Designing an antibody against the FKBP-type domain of trigger factor

The target is the FKBP-type PPIase domain of trigger factor from Alcanivorax borkumensis: GDRVNIDFKGLKDGEAFEGGTAEGQNLELGSGQMIPGFEDGIVGMKAGEEKDIDVTFPEDYQSEDLKGQAVVFHIKVNKVEGKALP

The starting antibody Fv, with heavy and light chains each numbered sequentially: VH: QVQLPESGPRLVKPSETLSLTCSVSGESINSKDYAWTWIRQHPGKGLEWIGNIKYSGSTDYSPSLKTRLTISIDTSKNQFYLRLNSATAADTAVYYCARESPMSFFMEHPSLSLDVWGQGTTVTVSS VL: DIVMTQSPLSLPVTPGEPASISCRSSQSLLYSRGSNYLDWYLQKPGQSPQLLIYLASFRASGVPDRFSGSGSGTYFTLKISRVEAEDVGVYYCMQNLQTPYTFGQGTKVEIK

Predicted starting complex, target first:
Amino acid sequence: GDRVNIDFKGLKDGEAFEGGTAEGQNLELGSGQMIPGFEDGIVGMKAGEEKDIDVTFPEDYQSEDLKGQAVVFHIKVNKVEGKALP
Amino acid sequence: QVQLPESGPRLVKPSETLSLTCSVSGESINSKDYAWTWIRQHPGKGLEWIGNIKYSGSTDYSPSLKTRLTISIDTSKNQFYLRLNSATAADTAVYYCARESPMSFFMEHPSLSLDVWGQGTTVTVSS
Amino acid sequence: DIVMTQSPLSLPVTPGEPASISCRSSQSLLYSRGSNYLDWYLQKPGQSPQLLIYLASFRASGVPDRFSGSGSGTYFTLKISRVEAEDVGVYYCMQNLQTPYTFGQGTKVEIK
């Protein structure tokens, strides 16, 4: 899939939660590595675009505070590096 | 902003207990998502993870040290501690405390990484 | 215990040149289909170690983008695209898939 460079900030009830914020990270879309809904929310975004996406953590997630919780990730796409499938 | 100074005796006699304190400043030790960690570095050698403790008192210890090792926490003092019984010369090292922090609560399978370290304190076990 | 093996153990560099350090684990660090539980740390002279890379490829806050991590399973690489004088020190990989967490032997990067 496409490779993007993004900044993001995770918010639970309007408050940033620990471990949910990062800047300048490279992500390959379609990797399946992210929590469900995260990658899907980024598909189609262009460089410079910002978007809020709603994500619900799995009920069995490792974090006691986040498991089963609905959160919002604020995402900014810094770069898009398209890559055709081989 | 977060600091983890180590303190305790710099010289320990063989067979005695090596005891260190990590004082956490700039945040509460009572966070559910962190683990509080001891790591050591032997002279001229690499790093060795000793063990950790969570705010709840739950611990995980290196098997090689487990029989001599106690890590404890006092949330009211914002401190956690290392005790290593029956010290030998092989325990001579620089001891670090560190915070295992969630870096990746955007991943389906997150990890904890050692994102804040103390300055280290040298402990010598010698007669 | 998972044994971590770094190569090379000593890496003299010229400023402005790229550098590459490898790390091999005695068993796979890939959990499920997604996460490789491998961190990279730098210990600059006279300092405590600092986190550079987590989950094999993500940069810690404040780490310059000249540092990149890659690899999966049992073989991982840290690259510095253009070495600067401030990059000298000992680099360690660490697996945090299972306790005890274990470090590689270290790679000393120094200006030649």
């Amino acid at each position: 899939g496409d490779r993007v460079n993004i900044d993001f900030k995770g918010l639970k009830d309007g408050e940033a939660f620990e471990g949910g914020t990062a800047e300048g990270q490279n992500l390959e879309l379609g990797s399946g590595q992210m929590i469900p809904g995260f990658e899907d929310g980024i598909v189609g975004m262009k460089a410079g675009e910002e978007k809020d996406i709603d994500v619900t953590f799995p009920e069995d997630y490792q974090s006691e505070d986040l498991k089963g919780q609905a959160v919002v990730f604020h995402i900014k796409v810094n770069k898009v590096e398209g890559k055709a499938l081989p | 902003q977060v600091q983890l100074p180590e303190s305790g005796p710099r010289l320990v006699k063989p067979s005695e207990t090596l005891s260190l304190t990590c004082s956490v400043s700039g945040e509460s030790i009572n966070s559910k998502d962190y683990a509080w960690t001891w790591i050591r570095q032997h002279p001229g050698k690499g790093l060795e993870w000793i063990g950790n403790i969570k705010y709840s008192g739950s611990t995980d210890y290196s098997p090689s040290l487990k029989t001599r090792l106690t890590i404890s926490i006092d949330t009211s003092k914002n401190q956690f501690y290392l005790r290593l019984n029956s010290a030998t010369a092989a325990d001579t090292a620089v001891y670090y405390c560190a915070r295992e922090s969630p870096m990746s609560f955007f991943m389906e399978h997150p990890s904890l990484s050692l994102d804040v370290w103390g300055q280290g304190t040298t402990v010598t076990v010698s007669s | 215990d998972i044994v971590m093996t770094q190569s090379p153990l000593s890496l003299p560099v010229t400023p402005g040149e790229p550098a590459s350090i490898s790390c091999r684990s005695s068993q796979s660090l890939l959990y499920s289909r997604g996460s490789n539980y491998l961190d990279w740390y730098l210990q600059k002279p006279g300092q405590s170690p600092q986190l550079l890379i987590y989950l094999a490829s993500f940069r810690a806050s404040g780490v310059p983008d000249r540092f990149s991590g890659s690899g999966s399973g049992t073989y991982f690489t840290l690259k510095i695209s253009r070495v600067e004088a401030e990059d000298v020190g000992v680099y360690y990989c660490m697996q945090n898939l299972q306790t005890p967490y274990t470090f590689g032997q270290g790679t000393k990067v120094e200006i030649k």

Nothing here is measured in the laboratory: all structures and binding effects are computed predictions.

Step 1. Problem: Heavy Phe105 lies against target Gly19, Tyr61, Ser63 and Leu66, while heavy Pro110 rests on target Tyr61 and Gln62. What does heavy Phe105→Arg + Pro110→Gln do? Solution: The pair is predicted to be tolerated, and the starting design remains the reference, the best so far on which each step builds. Arginine keeps the backbone hydrogen bond to target Gly19, reaches Phe17 and bonds to the backbone of Glu18. Glutamine touches only target Gln62. The new contacts may offset the lost packing on Tyr61.

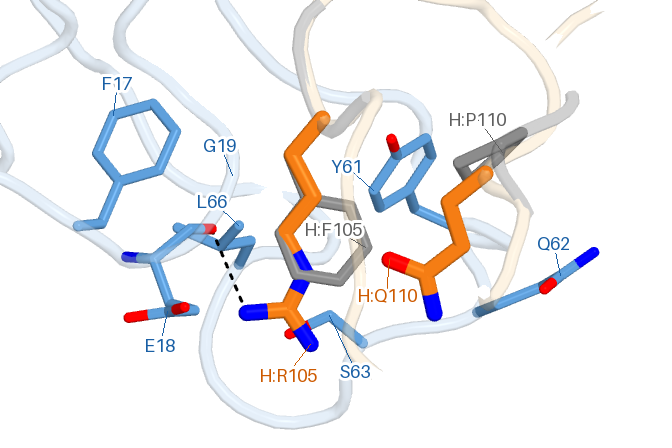
Heavy Phe105→Arg + Pro110→Gln, with old side chains gray, new ones orange and target residues, including Phe17, Tyr61 and Gln62, blue. The close-ups each come from a single predicted structure, whose polar contacts are dashed; the discussion ignores those that don't recur across predictions.

Step 2. Problem: Heavy Ser104, in CDR-H3, only grazes target Gly19 and Tyr61. How does heavy Ser104→Leu fare? Solution: Predicted affinity decreases sharply, so serine stays. The variant cannot be placed reliably on the target, leaving no contacts to interpret. The loop may need a small or polar residue here to hold its shape.

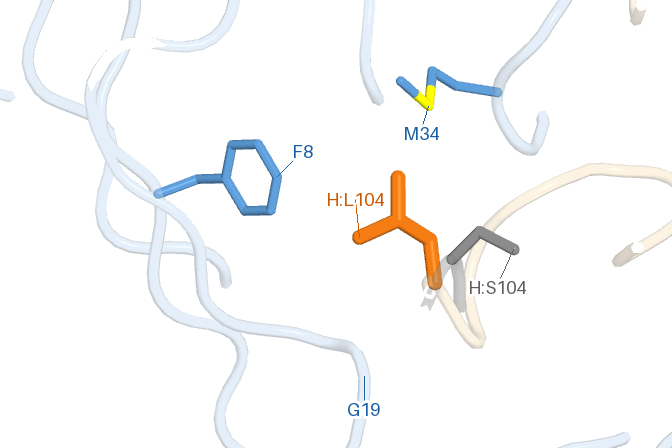
Heavy Ser104→Leu with target Phe8, Gly19 and Met34.

Step 3. Problem: Light Tyr37, in CDR-L1, has no consistent contact with the target. What follows from light Tyr37→Leu? Solution: The variant is a far poorer predicted binder and is dropped. Leucine makes no lasting contact either, so target contacts do not explain the result. One possibility is that the tyrosine ring supports the binding loops from within the antibody.

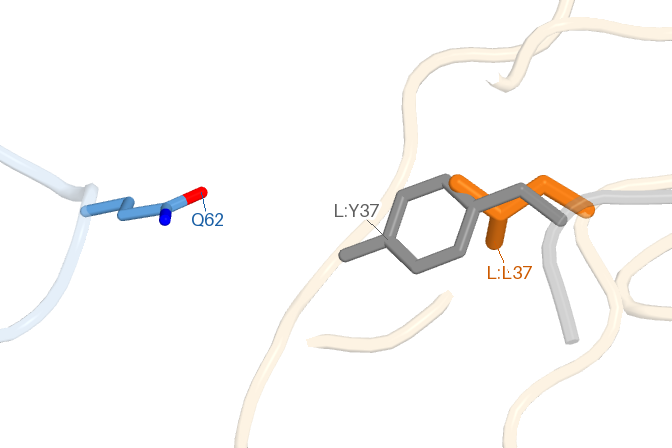
Light Tyr37→Leu shown with target Gln62.

Step 4. Problem: Heavy Phe106 sits among target Phe8, Met34, Phe38 and Phe73, its backbone hydrogen-bonded to that of Ile35. What happens with heavy Phe106→Lys? Solution: This substitution is predicted to be severely damaging, and phenylalanine stays. No dependable bound arrangement emerges. A charged amine is costly to bury, and this oily pocket probably offers little to replace the water it would shed.

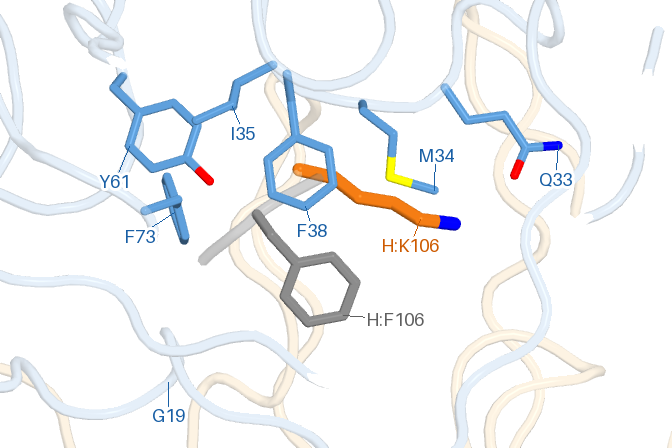
Heavy Phe106→Lys, overlaid on the reference pose, with target Met34, Ile35, Phe38 and Phe73.

Step 5. Problem: Heavy Phe105 touches target Gly19, Tyr61, Ser63 and Leu66, and heavy Glu108 meets target Gln33 backbone to backbone. What comes of heavy Phe105→Leu + Glu108→Tyr? Solution: Predicted affinity is about level, so the reference stands. Leucine trades target Ser63 for Phe17, and tyrosine adds packing against target Pro36 and Pro58. Elsewhere, heavy Arg99 gains a salt bridge to target Glu18. Both substituted positions keep their backbone bonds, which may be why they accept different side chains.

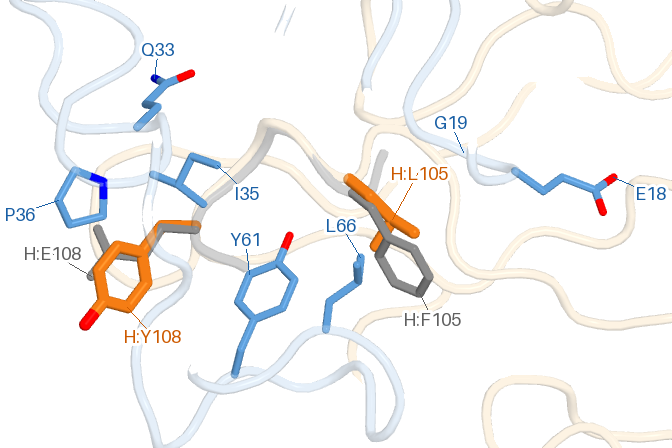
Heavy Phe105→Leu + Glu108→Tyr with target Gly19, Gln33, Pro36, Tyr61 and Leu66.

Step 6. Problem: Heavy Lys32, in CDR-H1, brushes target Asp65, and heavy Phe106 occupies the hydrophobic pocket. What is the effect of heavy Lys32→Asn + Phe106→Tyr? Solution: The modelled interface deteriorates greatly, and neither substitution is kept. Asparagine touches target Glu64. Tyrosine stays in the pocket, gaining target Gly20 but losing Phe38. Burying its hydroxyl is a plausible penalty, though the two substitutions cannot be judged separately.

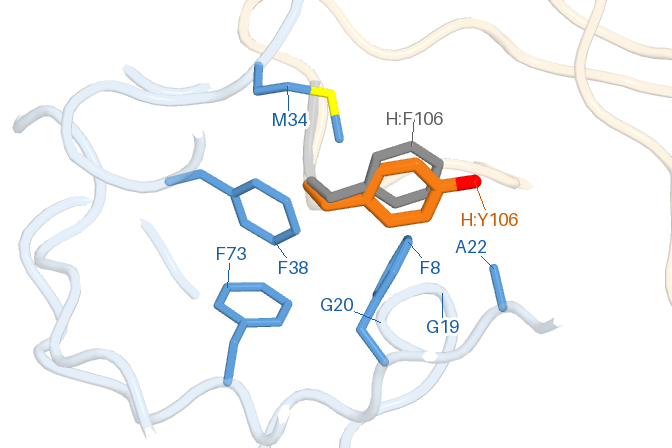
Heavy Phe106→Tyr among target Phe8, Gly20, Met34, Phe38 and Phe73.

Step 7. Problem: The ring of heavy Pro110 leans on target Tyr61 and Gln62. What does heavy Pro110→Thr change? Solution: The variant is predicted to bind much more weakly, so proline remains. Threonine touches target Gln62 and bonds to it through the backbone, but loses Tyr61. Glutamine lost that contact too in the tolerated pair of step 1, so this loss alone is a poor explanation. Perhaps threonine's branching next to the backbone suits the loop badly.

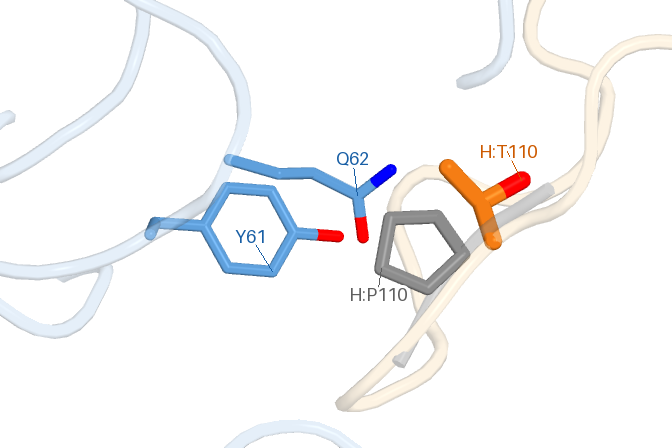
Heavy Pro110→Thr beside target Tyr61 and Gln62.

Step 8. Problem: Heavy Phe105 still covers target Gly19, Tyr61, Ser63 and Leu66. How does heavy Phe105→Leu behave alone? Solution: It is predicted to be tolerated, without displacing the reference. Leucine again picks up target Phe17 and gives up Ser63, suggesting that an aliphatic side chain can stand in for the ring. Comparison with step 5 also implies that heavy Tyr108 added little there, despite its extra packing.

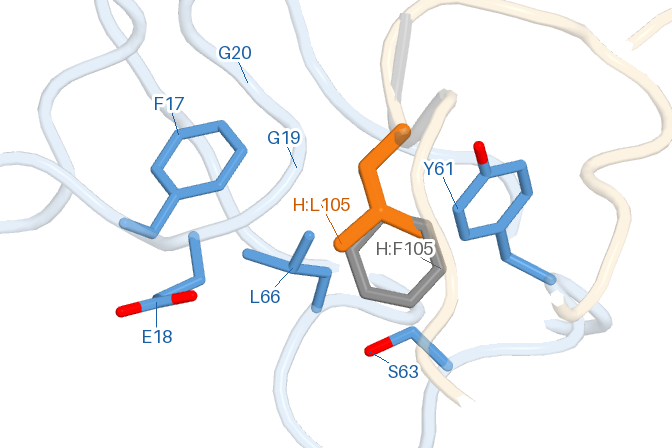
Heavy Phe105→Leu with target Phe17, Gly19, Tyr61, Ser63 and Leu66.

Step 9. Problem: With the same phenylalanine against target Gly19, Tyr61, Ser63 and Leu66, what does heavy Phe105→Met do? Solution: Predicted affinity increases, and this variant becomes the reference. Methionine contacts target Phe17, Gly19, Tyr61 and Leu66 and preserves the backbone bond, while heavy Asp33 loses its hydrogen bond to target Ser63. Leucine had the same partners, so they alone cannot explain the gain. The flexible, unbranched chain may settle among them more comfortably.

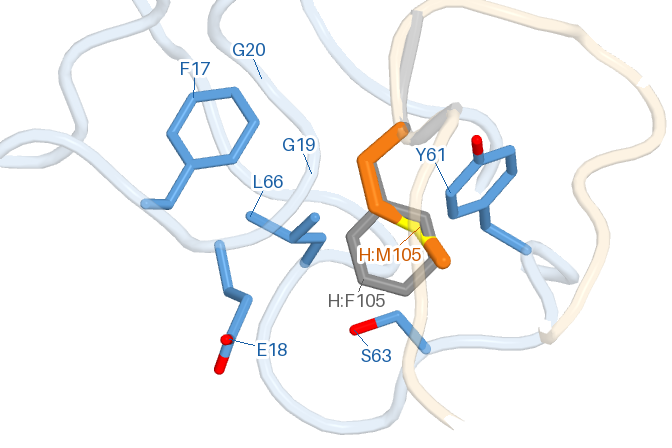
Heavy Phe105→Met with target Phe17, Gly19, Tyr61, Ser63 and Leu66.

Step 10. Problem: In the new reference, heavy Phe106 presses against target Phe8 and Phe73. Where does heavy Phe106→Ile lead? Solution: It gives a much poorer predicted binder and is discarded. Isoleucine retains those partners and the backbone bond to target Ile35, and also reaches Leu27 and Phe38. However, light Phe58 and Arg59 lose their hold on target Gln25. Hydrophobicity seems insufficient here: a flat ring may be needed to seat the antibody well.

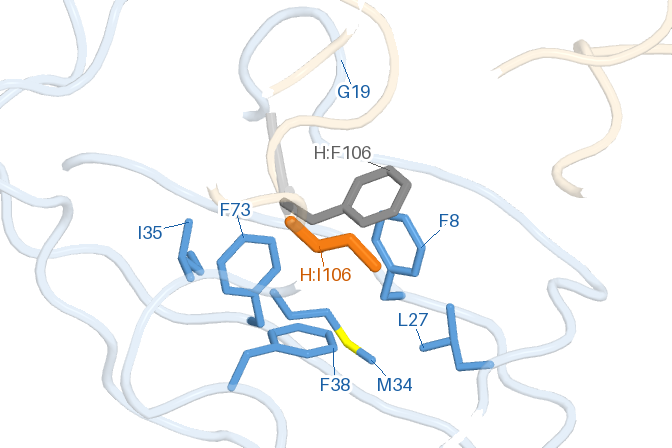
Heavy Phe106→Ile among target Phe8, Leu27, Phe38 and Phe73.

Step 11. Problem: Light Gly34, in CDR-L1, hydrogen-bonds through its backbone to target Gln33. What happens with light Gly34→Thr? Solution: Predicted binding is essentially unchanged, and the reference keeps glycine. Threonine maintains the bond and adds packing against the same glutamine. There appears to be room for a small side chain, but little reward for it.

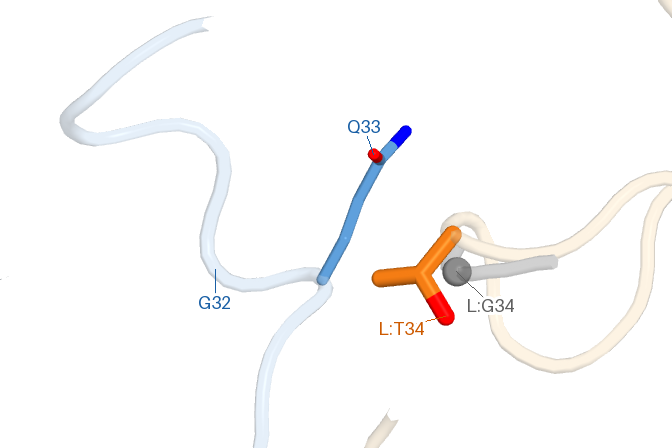
Light Gly34→Thr next to target Gly32 and Gln33.

Step 12. Problem: Heavy Met105 contacts target Phe17, Gly19, Tyr61 and Leu66, while light Phe58, in CDR-L2, covers target Gln25 and Leu27. How does heavy Met105→Gln + light Phe58→Ser fare? Solution: Predicted affinity decreases steeply, and the pair is set aside. Glutamine hydrogen-bonds to target Tyr61 and the Glu18 backbone, and serine to target Gln25. Yet glutamine no longer packs against Phe17 or Tyr61, the light-chain ring's packing is gone, and light Arg59 loses its bonds to target Gly24 and Gln25. The new polar contacts probably cannot repay these losses, though either substitution could be responsible.

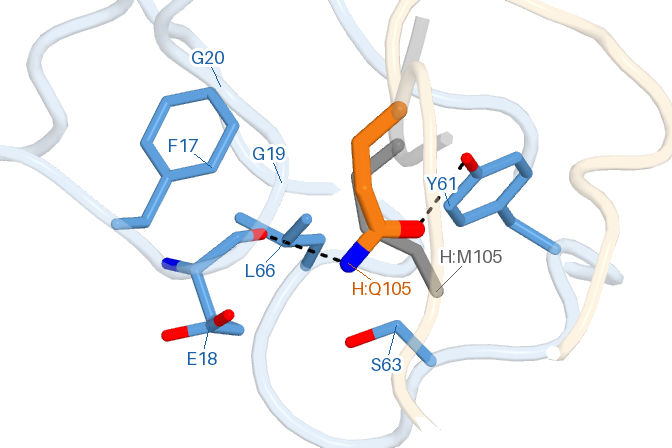
Heavy Met105→Gln with target Phe17, Glu18, Gly19, Tyr61 and Leu66.

Step 13. Problem: Heavy Met105 again starts between target Phe17 and Leu66, and light Phe58 over target Gln25 and Leu27. What results from heavy Met105→Ser + light Phe58→Ala? Solution: The combination is predicted to be highly damaging, leaving the reference in place. Its position on the target is too uncertain to describe. Shrinking both side chains presumably removes useful nonpolar surface, but their separate shares are unknown.

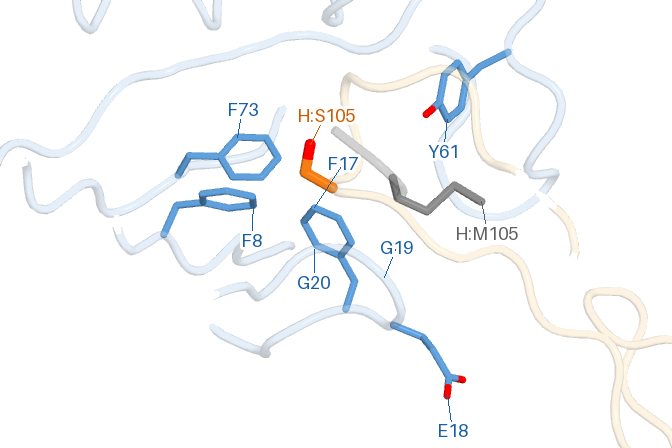
Heavy Met105→Ser, overlaid on the reference pose, with target Phe17, Gly19 and Tyr61.

Step 14. Problem: Heavy Met103 makes only glancing contact with target Gly19. What does heavy Met103→Tyr bring? Solution: The variant is predicted to bind far more weakly, so methionine is retained. Tyrosine also just skims Gly19, while heavy Lys32 and Asp33 gain contacts with target Glu64 and Ser63, respectively. None of this accounts for the drop. The bulky ring might disturb the shape of CDR-H3.

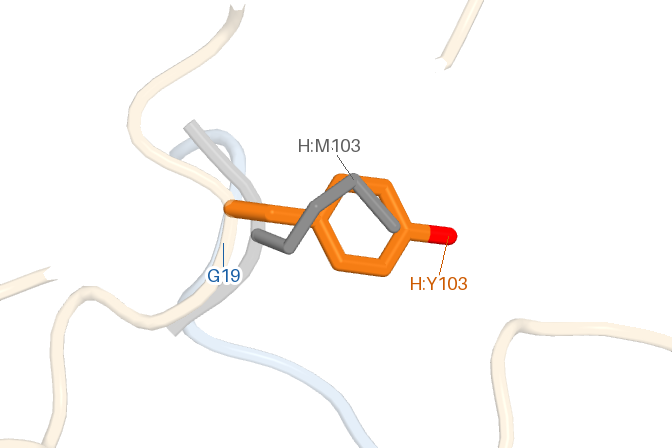
Heavy Met103→Tyr shown with target Gly19.

Step 15. Problem: Heavy Glu108 engages the target only through its backbone bond to Gln33. What is the effect of heavy Glu108→Arg? Solution: The substitution is predicted to be advantageous and joins heavy Met105 in the reference. Arginine keeps that bond, lies against target Pro58 and forms a salt bridge with target Asp60. Neutral tyrosine also reached Pro58 in step 5 without evident benefit, so the complementary charge is the likely source of the gain.

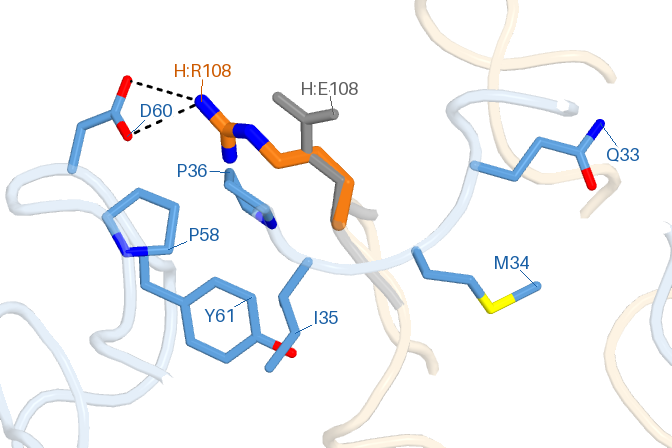
Heavy Glu108→Arg with target Gln33, Pro58 and Asp60.

Step 16. Problem: Heavy Tyr34, in CDR-H1, touches and hydrogen-bonds to target Glu18, and heavy Met105 meets target Phe17, Gly19, Tyr61 and Leu66. What comes of heavy Tyr34→His + Met105→Tyr? Solution: The modelled interface improves, and both substitutions enter the reference. Histidine preserves the interactions with Glu18. The new tyrosine keeps methionine's partners and adds target Ser63, which the original phenylalanine touched. This broader coverage may help, as may histidine's fit beside an acid, but neither substitution is tested alone.

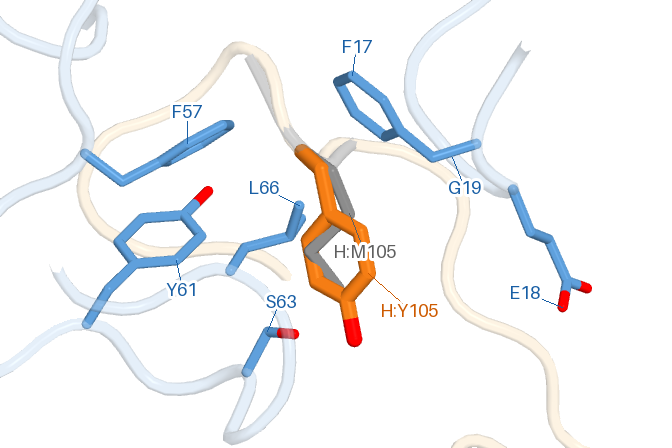
Heavy Met105→Tyr with target Phe17, Gly19, Tyr61, Ser63 and Leu66.

Step 17. Problem: Heavy Ser101 lies just within reach of target Glu18. What does heavy Ser101→Ala do? Solution: Predicted affinity holds about steady, and the reference keeps serine. Alanine's contact is equally faint, suggesting that the hydroxyl contributes little. A salt bridge between heavy Lys32 and target Asp65 disappears without apparent cost.

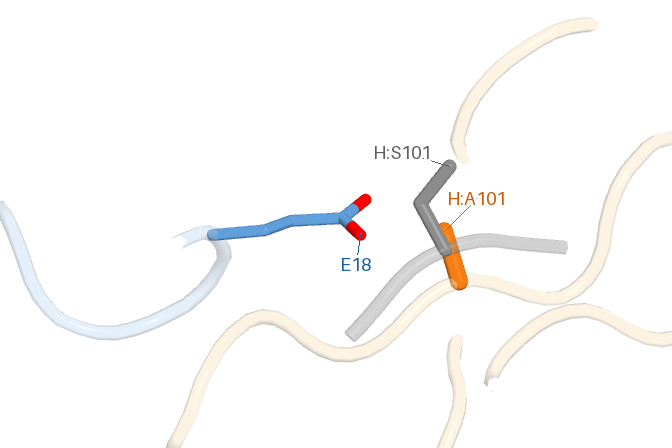
Heavy Ser101→Ala beside target Glu18.

The best design overall comes from step 16 and carries heavy Tyr34→His + Phe105→Tyr + Glu108→Arg. It is a far better predicted binder than the start, and its interface is modelled with confidence.

Its sequence is: VH: QVQLPESGPRLVKPSETLSLTCSVSGESINSKDHAWTWIRQHPGKGLEWIGNIKYSGSTDYSPSLKTRLTISIDTSKNQFYLRLNSATAADTAVYYCARESPMSYFMRHPSLSLDVWGQGTTVTVSS VL: DIVMTQSPLSLPVTPGEPASISCRSSQSLLYSRGSNYLDWYLQKPGQSPQLLIYLASFRASGVPDRFSGSGSGTYFTLKISRVEAEDVGVYYCMQNLQTPYTFGQGTKVEIK

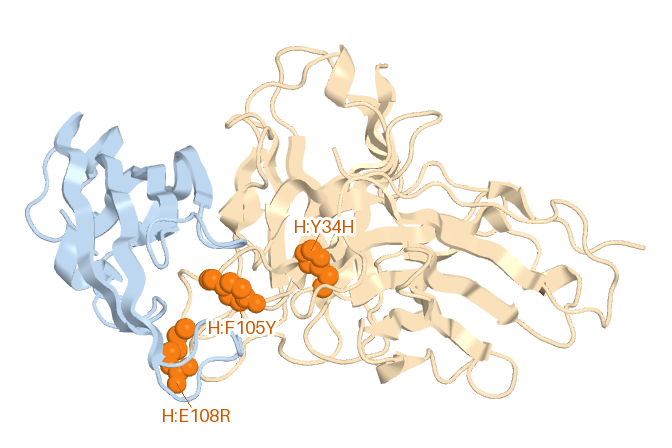
The whole final complex, with the target pale blue, the antibody pale orange and side chains that differ from the start as orange spheres.

The predictions favor a binder whose CDR-H3 carries the interface, with backbone hydrogen bonds from heavy positions 105 to 108 to target Gly19, Ile35, Tyr61 and Gln33, in that order. At heavy 106 they favor phenylalanine, seated among target Phe8, Met34, Phe38 and Phe73. Heavy 105 is more permissive, but does best with a large, mostly nonpolar side chain spanning target Phe17, Tyr61 and Leu66: methionine, or tyrosine when paired with heavy His34 beside target Glu18. At heavy 108 they favor arginine, whose long, positive side chain reaches target Asp60. Around this core, the best design retains heavy Met107 and Pro110, along with light Phe58 and Arg59 on the target strand around Gln25.

The same predictions argue against lysine or isoleucine at heavy 106, and less conclusively against tyrosine there. They also disfavor threonine at heavy 110, and making heavy 105 and light 58 small or polar together. Residues with little target contact deserve care too: leucine at heavy 104, tyrosine at heavy 103 and leucine at light 37 each sharply lower predicted affinity, possibly because the original residues keep the binding loops in shape.